The target was an ABM domain-containing protein from Erwiniaceae, possibly a single domain of it: MLMVVVKMKVSSADYARFKPLLVDNAAASLMEEGCFCFDIGELQEASPGSHAFLLYEVYQDREAFERHLTSAHFLSFDRQTAAMLQHKAIAFYQQIGK

The starting binder was a 120-residue nanobody, numbered sequentially here rather than by an antibody scheme: QVQLVETGGGLVQAGGSLRLSCAASGNISSIVIMGWFRQAPGKQRELVAAILSSGGTRYADSVKGRFTISRDNTKGSVYLQMNSLKPEDTAVYYCAAPVWLPSNDLKWYWGRGTQVTVSS

Backbone model:
């Protein structure tokens, strides 16, 4: 399985709008064939004026992740949030255990 | 640092055909997937067709059997053959590709679009 870790930061000004968009995208992503996990966490000790999020996603394979990237819910989320992001990073891991 | 340019749009009668081309320039080796999207007036932008890194294809239900996406991996170009065109296919068509950035982020790059108008 392919594990995907995403880290994102937004300002406090965008926080209230960003958070429900992220939650909605996570819920829709779990309905995708080949998406097995889409956990979202918020950093508990945030810096003043900034909020950080961690996404932990698990897909059947690379093709399943690429189908996620072309989904209506992901593209809508990406379009609405692109200007809110102070930081975004994606890392890929091959699953080697549970 | 990727630029995408669409060509091949225009006016065509219902039942006709058009072939859209998307030329990519810049760091084209970073392109993972490529696709065509469309937006009709007053509607949201929607996926039309995509070609994945595996070579697998994905189509919107409304265009299956009529449209064919293809890719020239050596040039980083993507094509959309559109057959049996209907008035509801009228839209601005966009070429798009997600590209890896040095920050380990995946950013979508979009062309400026090409108008396709299908008259009845």
């Amino acid at each position: 399985m392919l594990m995907v870790v995403v880290k994102m930061k937004v300002s406090s000004a965008d926080y209230a709008r960003f958070k429900p968009l992220l939650v909605d995208n996570a819920a829709a992503s779990l309905m995708e064939e080949g998406c097995f996990c889409f956990d979202i966490g918020e950093l508990q000790e945030a810096s003043p004026g900034s909020h950080a999020f961690l996404l932990y996603e698990v897909y059947q394979d690379r093709e399943a992740f690429e189908r996620h990237l072309t989904s209506a819910h992901f593209l809508s989320f990406d379009r609405q949030t692109a200007a809110m992001l102070q930081h975004k990073a994606i890392a890929f891991y091959q699953q080697i255990g549970k | 640092q990727v630029q995408l340019v669409e060509t091949g749009g225009g006016l065509v009668q219902a039942g006709g055909s058009l072939r859209l081309s998307c030329a990519a320039s810049g760091n084209i080796s970073s392109i993972v997937i490529m696709g065509w999207f469309r937006q009709a007036p007053g509607k949201q932008r929607e996926l039309v067709a995509a070609i994945l890194s595996s070579g697998g294809t994905r189509y919107a239900d409304s265009v299956k059997g009529r449209f064919t996406i293809s890719r020239d991996n050596t040039k980083g170009s993507v094509y959309l053959q559109m057959n049996s065109l209907k008035p509801e296919d009228t839209a601005v068509y966009y070429c798009a590709a997600p590209v890896w950035l040095p920050s380990n982020d995946l950013k979508w790059y979009w062309g400026r679009g090409t108008q396709v108008t299908v008259s009845s």

The site combined a helical stretch of the target, from Arg62 to Arg79, with strand residues Leu2, Ile90, Ala91 and Phe92. All structures and binding effects that follow were inferred by computation, not observed. Each round made swaps in the baseline, the best binder up to that point. The first baseline was the starting nanobody, which could not be placed reliably on the target.

Round 1 paired R58S in CDR2 with D105L in CDR3, neither old residue having known contacts. The pair was predicted to weaken affinity. Both swaps removed a charge, but the pose remained uncertain and offered no explanation.

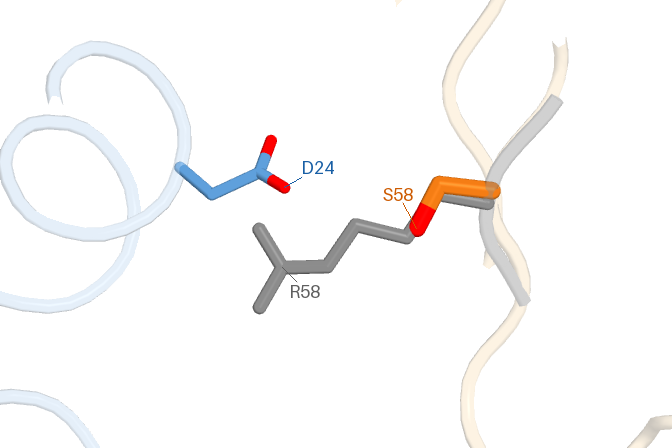
R58S near target Asp24, with the old binder overlaid on the new pose, the old side chain gray, the new one orange and target residues blue. In every panel, a dashed line is a polar contact in that particular model; only those that persist from model to model count as bonds in the text.

Round 2 tried L52N in CDR2 and N104L in CDR3, again without known contacts. The modelled binder was likely looser than the baseline. It too lacked a settled pose, so neither swap could be singled out.

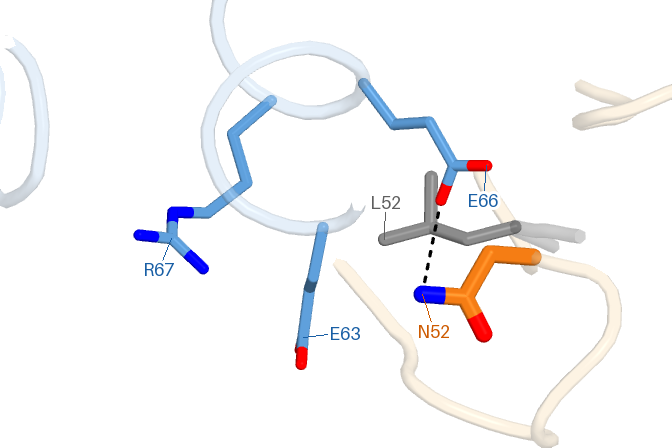
L52N with target Glu63, Glu66 and Arg67.

Round 3 changed two CDR3 neighbors with no defined partners, through D105V and L106Q. With these in place, the binder was expected to bind worse. No reliable interface emerged to show why.

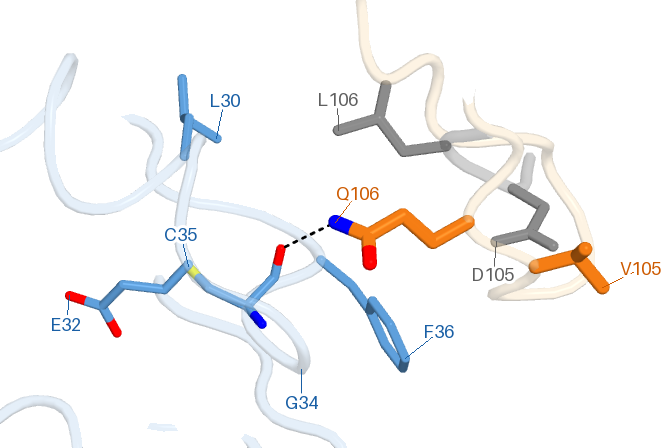
L106Q and D105V near target Leu30, Glu32 and Phe36, with the old binder overlaid on the new pose.

Round 4 made S54A and G56S in CDR2, where contacts were likewise undefined. Predicted binding improved, and both swaps entered the baseline. A credible pose appeared, in which binder Ser56 hydrogen-bonded to target Glu63 and binder Ala54 had no consistent partner. The new hydroxyl may have helped anchor the loop, though the swaps were not tested apart.

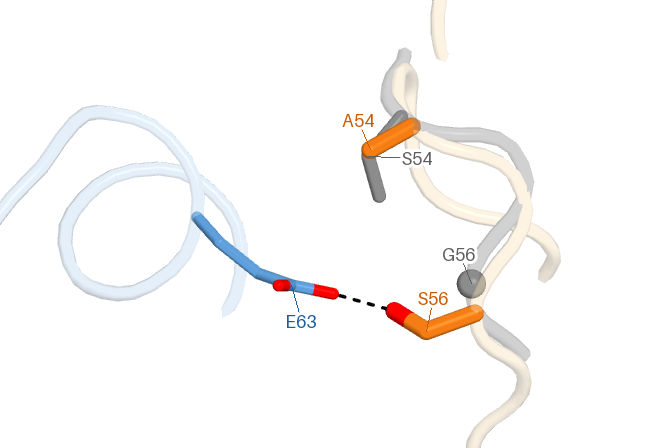
S54A and G56S with target Glu63.

Round 5 combined S53D and R58Y. Binder Ser53 had hydrogen-bonded to target Glu66 through backbone and side chain. Binder Arg58 had lain along target Arg67, hydrogen-bonding to its backbone and to target Thr70. The result was a large predicted affinity loss, and the pose became uncertain. Aspartate probably repelled Glu66, while tyrosine could hardly reproduce arginine's array of hydrogen-bond donors.

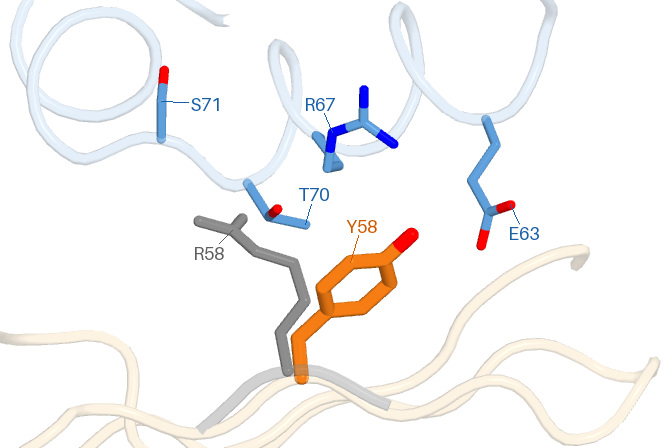
R58Y overlaid on the earlier pose, with target Glu63, Arg67, Thr70 and Ser71.

Round 6 tried I33N in CDR1 with S56H. Binder Ile33 had rested against target Glu66, and binder Ser56 had bonded to target Glu63. The pair was predicted to weaken affinity greatly, and no dependable pose survived. Losing a nonpolar contact, replacing a small hydroxyl with a ring, or both could have been responsible.

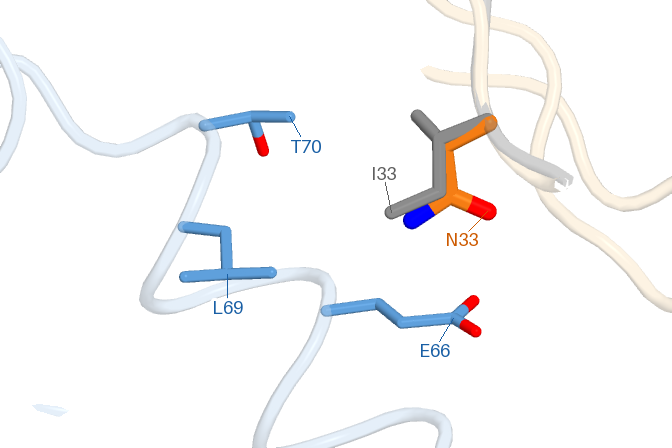
I33N overlaid on the earlier pose, with target Glu66, Leu69 and Thr70.

Round 7 made L52V and D105Q. Binder Leu52 had leaned on target Glu63 and Glu66, and binder Asp105 on target Lys88. The modelled binder was likely far looser than the baseline and could no longer be placed with confidence. Valine may have been too short to reach the helix, although the loss of a negative charge beside Lys88 could also have mattered.

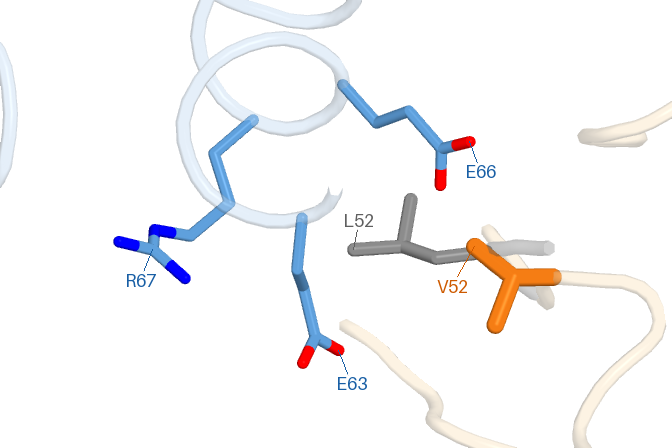
L52V overlaid on the earlier pose, with target Glu63, Glu66 and Arg67.

Round 8 tested I33K alone, replacing the isoleucine that lay against target Glu66. With lysine in place, the binder was expected to bind much worse, and its pose was unresolved. A nearby glutamate did not ensure a useful salt bridge. Together with the asparagine variant, this suggested that the position needed a nonpolar side chain.

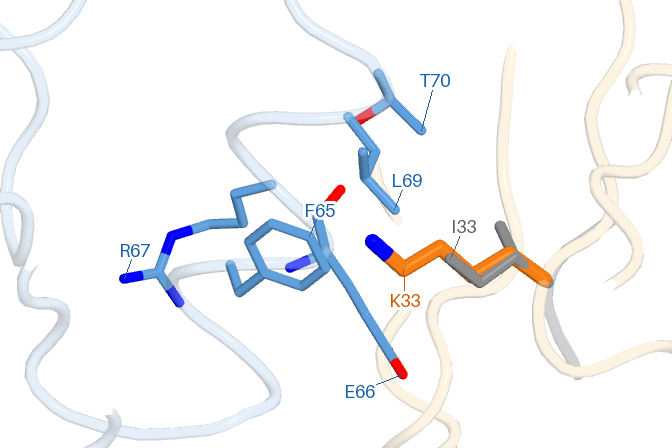
I33K overlaid on the earlier pose, with target Phe65, Glu66, Arg67, Leu69 and Thr70.

Round 9 made P98V in CDR3, at a proline with no lasting target contact. Computed binding improved, and the swap was kept. Valine had no steady partner either, but the interface shifted. Binder Ile33 and Leu47 gained contact with target Thr70, and binder Gln44 with target Arg79. Binder Trp100 left target Ile90, binder Asn104 lost its backbone hydrogen bond to that residue, and binder Asp105 left target Lys88. Removing proline's backbone constraint probably let the nanobody sit differently against the helices.

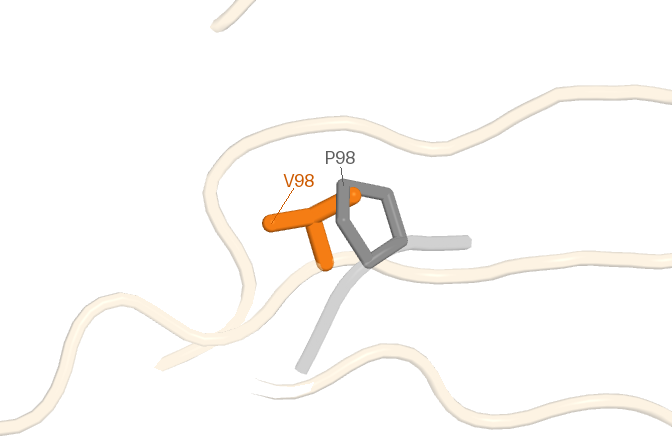
P98V, with no target residue close enough to be drawn.

Round 10 paired D105Y with W108V. Binder Asp105 had only grazed target Ile90, while binder Trp108 lay against target Leu75. The variant showed a predicted affinity loss. Binder Tyr105 reached target Lys88, and binder Val108 and Trp110 both touched target Leu75. However, binder Ile33 lost target Thr70, and target Arg79 lost its hydrogen bond and packing with binder Gln44 while coming close to binder Arg45. Shrinking the tryptophan may have shifted the binder into this repulsion between like charges.

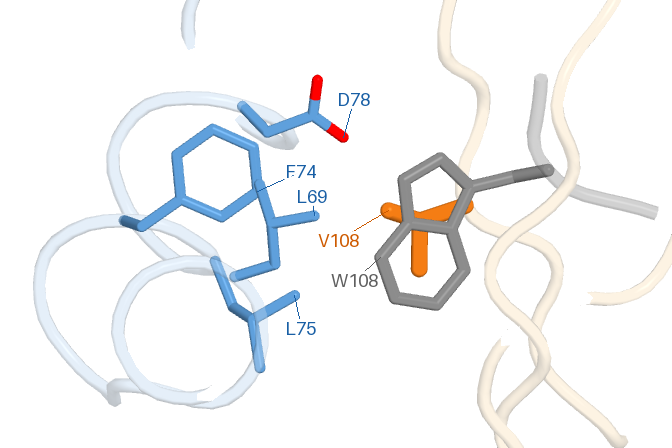
W108V with target Leu69, Phe74, Leu75 and Asp78.

Round 11 tried S56D and D105S, replacing the binder's hydrogen-bond donor to target Glu63 and its aspartate at the edge of target Ile90. These were predicted to weaken affinity. Binder Ser105 still skimmed Ile90, while binder Asp56 only brushed target Arg67. Aspartate apparently gave up the hydrogen bond without reaching far enough for a salt bridge.

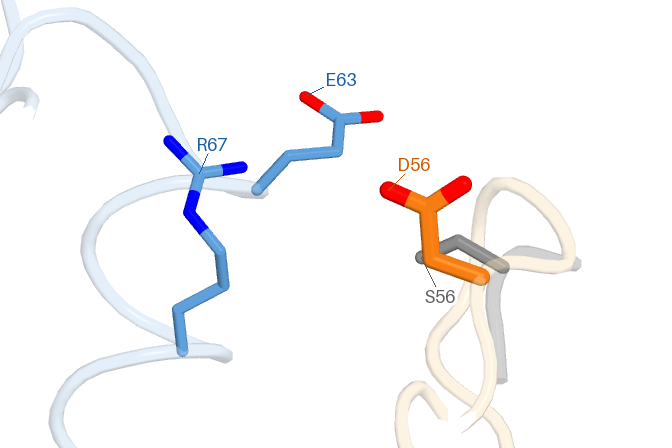
S56D with target Glu63 and Arg67.

Round 12 made S29F in CDR1 and S103D in CDR3, where neither serine had a regular target partner. The modelled binder was likely tighter, and it became the baseline. Neither new residue made a steady contact, so the interface did not explain the gain.

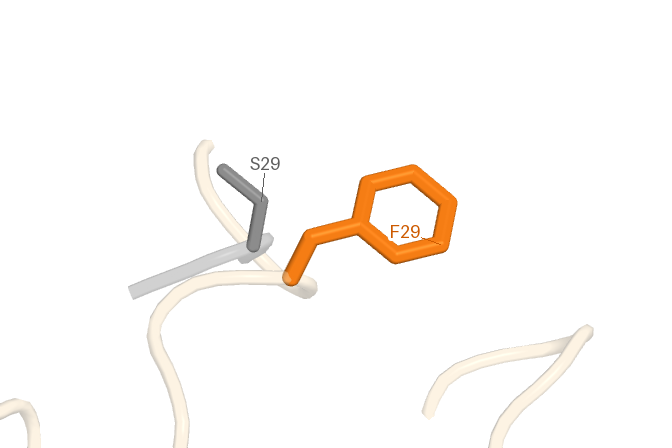
S29F, with no target residue within drawing range.

Round 13 combined S56E and N104D. Binder Ser56 had bonded to target Glu63, and binder Asn104 had rested on target Phe92. With both in place, the binder was expected to bind better, and both were carried forward. Binder Glu56 lay along target Arg67 and formed a salt bridge with it, while binder Asp104 stayed on Phe92. Binder Leu47 also met target Leu75, and binder Ala54 met target Glu63. Glutamate, one carbon longer than aspartate, probably supplied the reach needed for Arg67, though its share of the gain was not isolated.

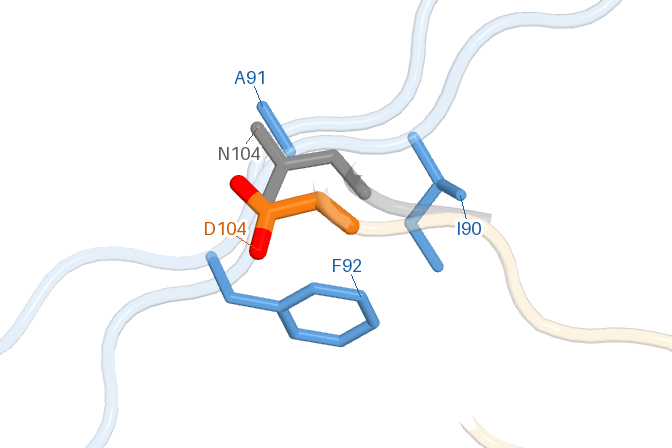
N104D with target Ile90, Ala91 and Phe92.

Round 14 tried S53H and A54N, changing the binder's serine bonded to target Glu66 and its alanine against target Glu63. Predicted binding weakened relative to the baseline. Binder His53 kept the backbone bond and touched target Arg62, but the side-chain bond to Glu66 was gone. Binder Asn54 stayed against Glu63, while binder Leu52 lost target Arg67. The larger side chains may have crowded a loop that fitted closely against the helix.

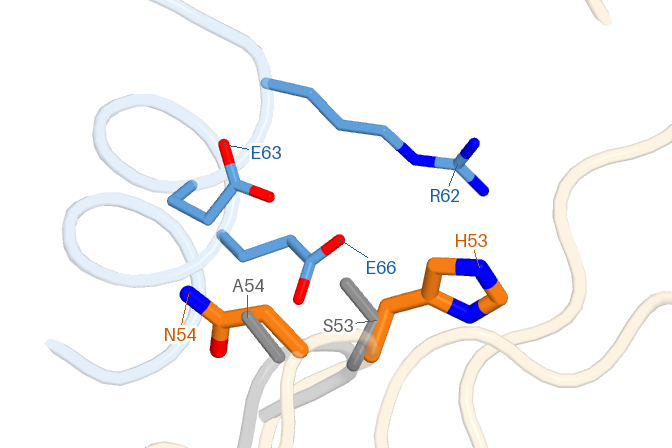
S53H and A54N with target Arg62, Glu63 and Glu66.

Round 15 reversed a single charge with E56K, at the glutamate paired with target Arg67. This gave a large predicted affinity loss. Binder Lys56 formed its own salt bridge with target Glu63, and binder Trp108 gained target Thr70. But binder Leu52, Leu47 and Gln44 lost their packing against target Arg67, Leu75 and Arg79, respectively. Switching partners seemed to pull the binder out of position, so one salt bridge was no substitute for the other.

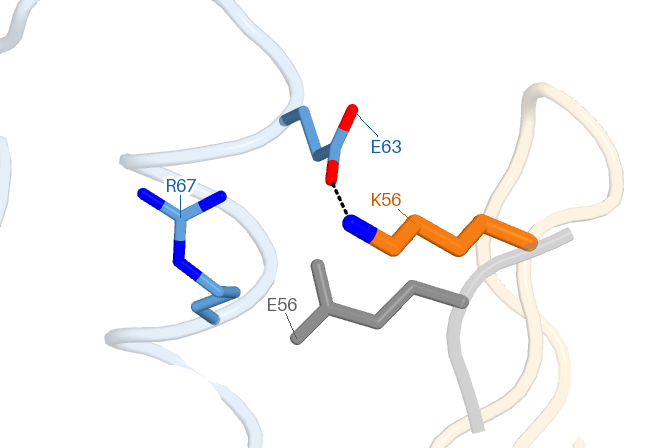
E56K with target Glu63 and Arg67.

Round 16 made R58Q and L106K. Binder Arg58 had hydrogen-bonded to target Thr70 and the backbone of target Arg67, and binder Leu106 had nestled against target Phe65 and Leu69. The pair was predicted to weaken affinity sharply, and the pose became unreliable. Glutamine was probably too short for arginine's bonds, and lysine brought a charge to a hydrophobic patch. Either might have sufficed.

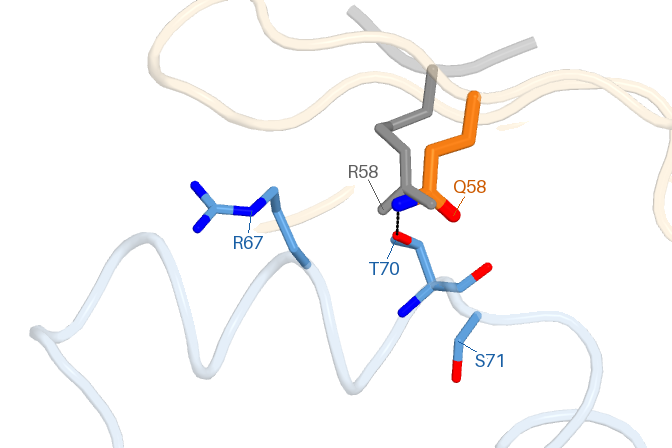
R58Q with target Arg67, Thr70 and Ser71.

Round 17 restored two starting residues through E56G and D104N. Binder Glu56 had paired with target Arg67, and binder Asp104 had touched target Phe92. The modelled binder was likely looser than the baseline. Binder Gly56 and Asn104 made only glancing contact with target Glu63 and Ile90, respectively, and binder Ala54 lost Glu63. The missing salt bridge was a plausible cause, though again both positions changed together.

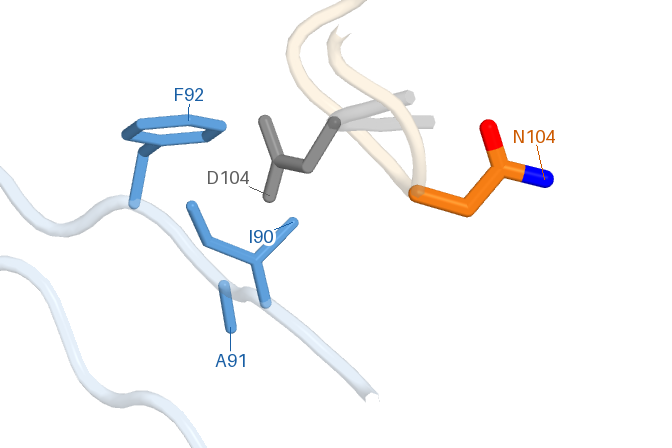
D104N with target Ile90, Ala91 and Phe92.

Round 18 introduced S30G in CDR1 and P102G in CDR3, replacing residues with no persistent target contact. With the glycines in place, the binder was expected to bind better, and both were kept. Binder Gly30 stayed clear of the target, and binder Gly102 just brushed target Phe92. Binder Asp104 left Phe92, but binder Asp103 formed a backbone-to-backbone hydrogen bond with it, and binder Trp100 reached target Leu2. Added flexibility may have let CDR3 settle against the strand.

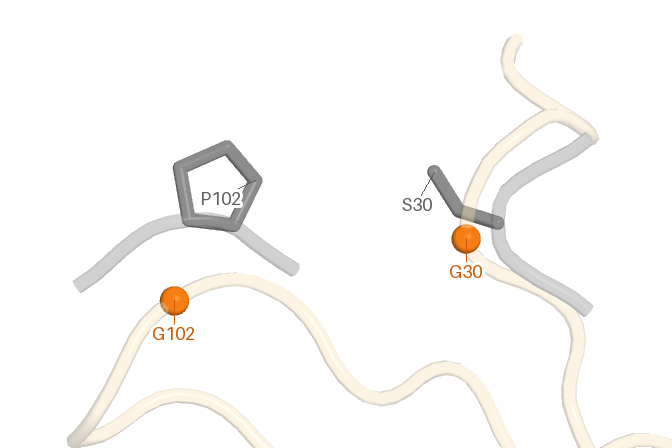
P102G and S30G, with no target residue near enough to be drawn.

That design was the best overall, with a confidently modelled interface and much better predicted binding than the start. It carried S29F, S30G, S54A, G56E, P98V, P102G, S103D and N104D: QVQLVETGGGLVQAGGSLRLSCAASGNIFGIVIMGWFRQAPGKQRELVAAILSAGETRYADSVKGRFTISRDNTKGSVYLQMNSLKPEDTAVYYCAAVVWLGDDDLKWYWGRGTQVTVSS

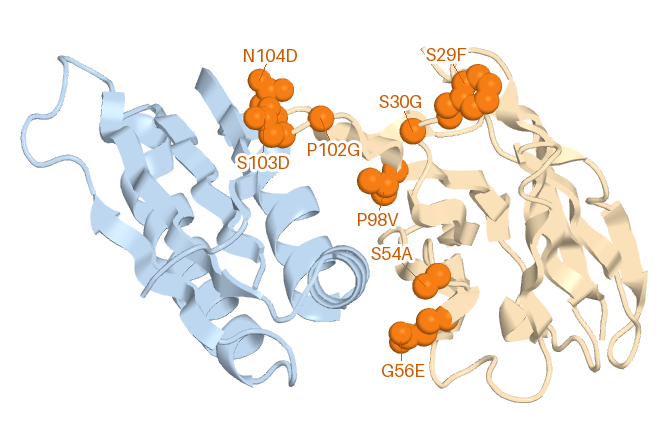
The whole final complex, with the target pale blue, the binder pale orange and the side chains that differ from the start as orange spheres.

On the charged part of the target's helical face, the predictions favored a closely fitted CDR2. Binder Glu56 supplied a long acidic side chain for target Arg67, and binder Arg58 supplied hydrogen bonds to that residue's backbone and to target Thr70. Small residues suited binder positions 53 and 54, with serine bonding to target Glu66 and alanine resting against target Glu63. Binder Leu52 and Ile33 provided nonpolar packing, the former against target Glu66 and Arg67, the latter against target Glu66, Leu69 and Thr70.

On the hydrophobic part, the predictions favored large nonpolar side chains. Binder Trp100 covered target Leu2, Arg62, Phe65 and Phe92, binder Leu106 met target Phe65, Leu69 and Phe92, and binder Trp108 met target Leu69 and Leu75. The framework contributed too, with Phe37 and Leu47 against target Leu75 and Gln44 hydrogen-bonded to target Arg79. Replacing the binder's prolines at 98 and 102 accompanied predicted gains, and the backbone of binder Asp103 ended up bonded to target Phe92.

The clearest things to avoid, each tested alone, were lysine at binder positions 33 and 56. With less certainty, because the swaps came in pairs, the predictions also disfavored shortening binder Leu52, Glu56 or Trp108, replacing Ser53 or Arg58, and putting a polar or charged side chain in place of Leu106.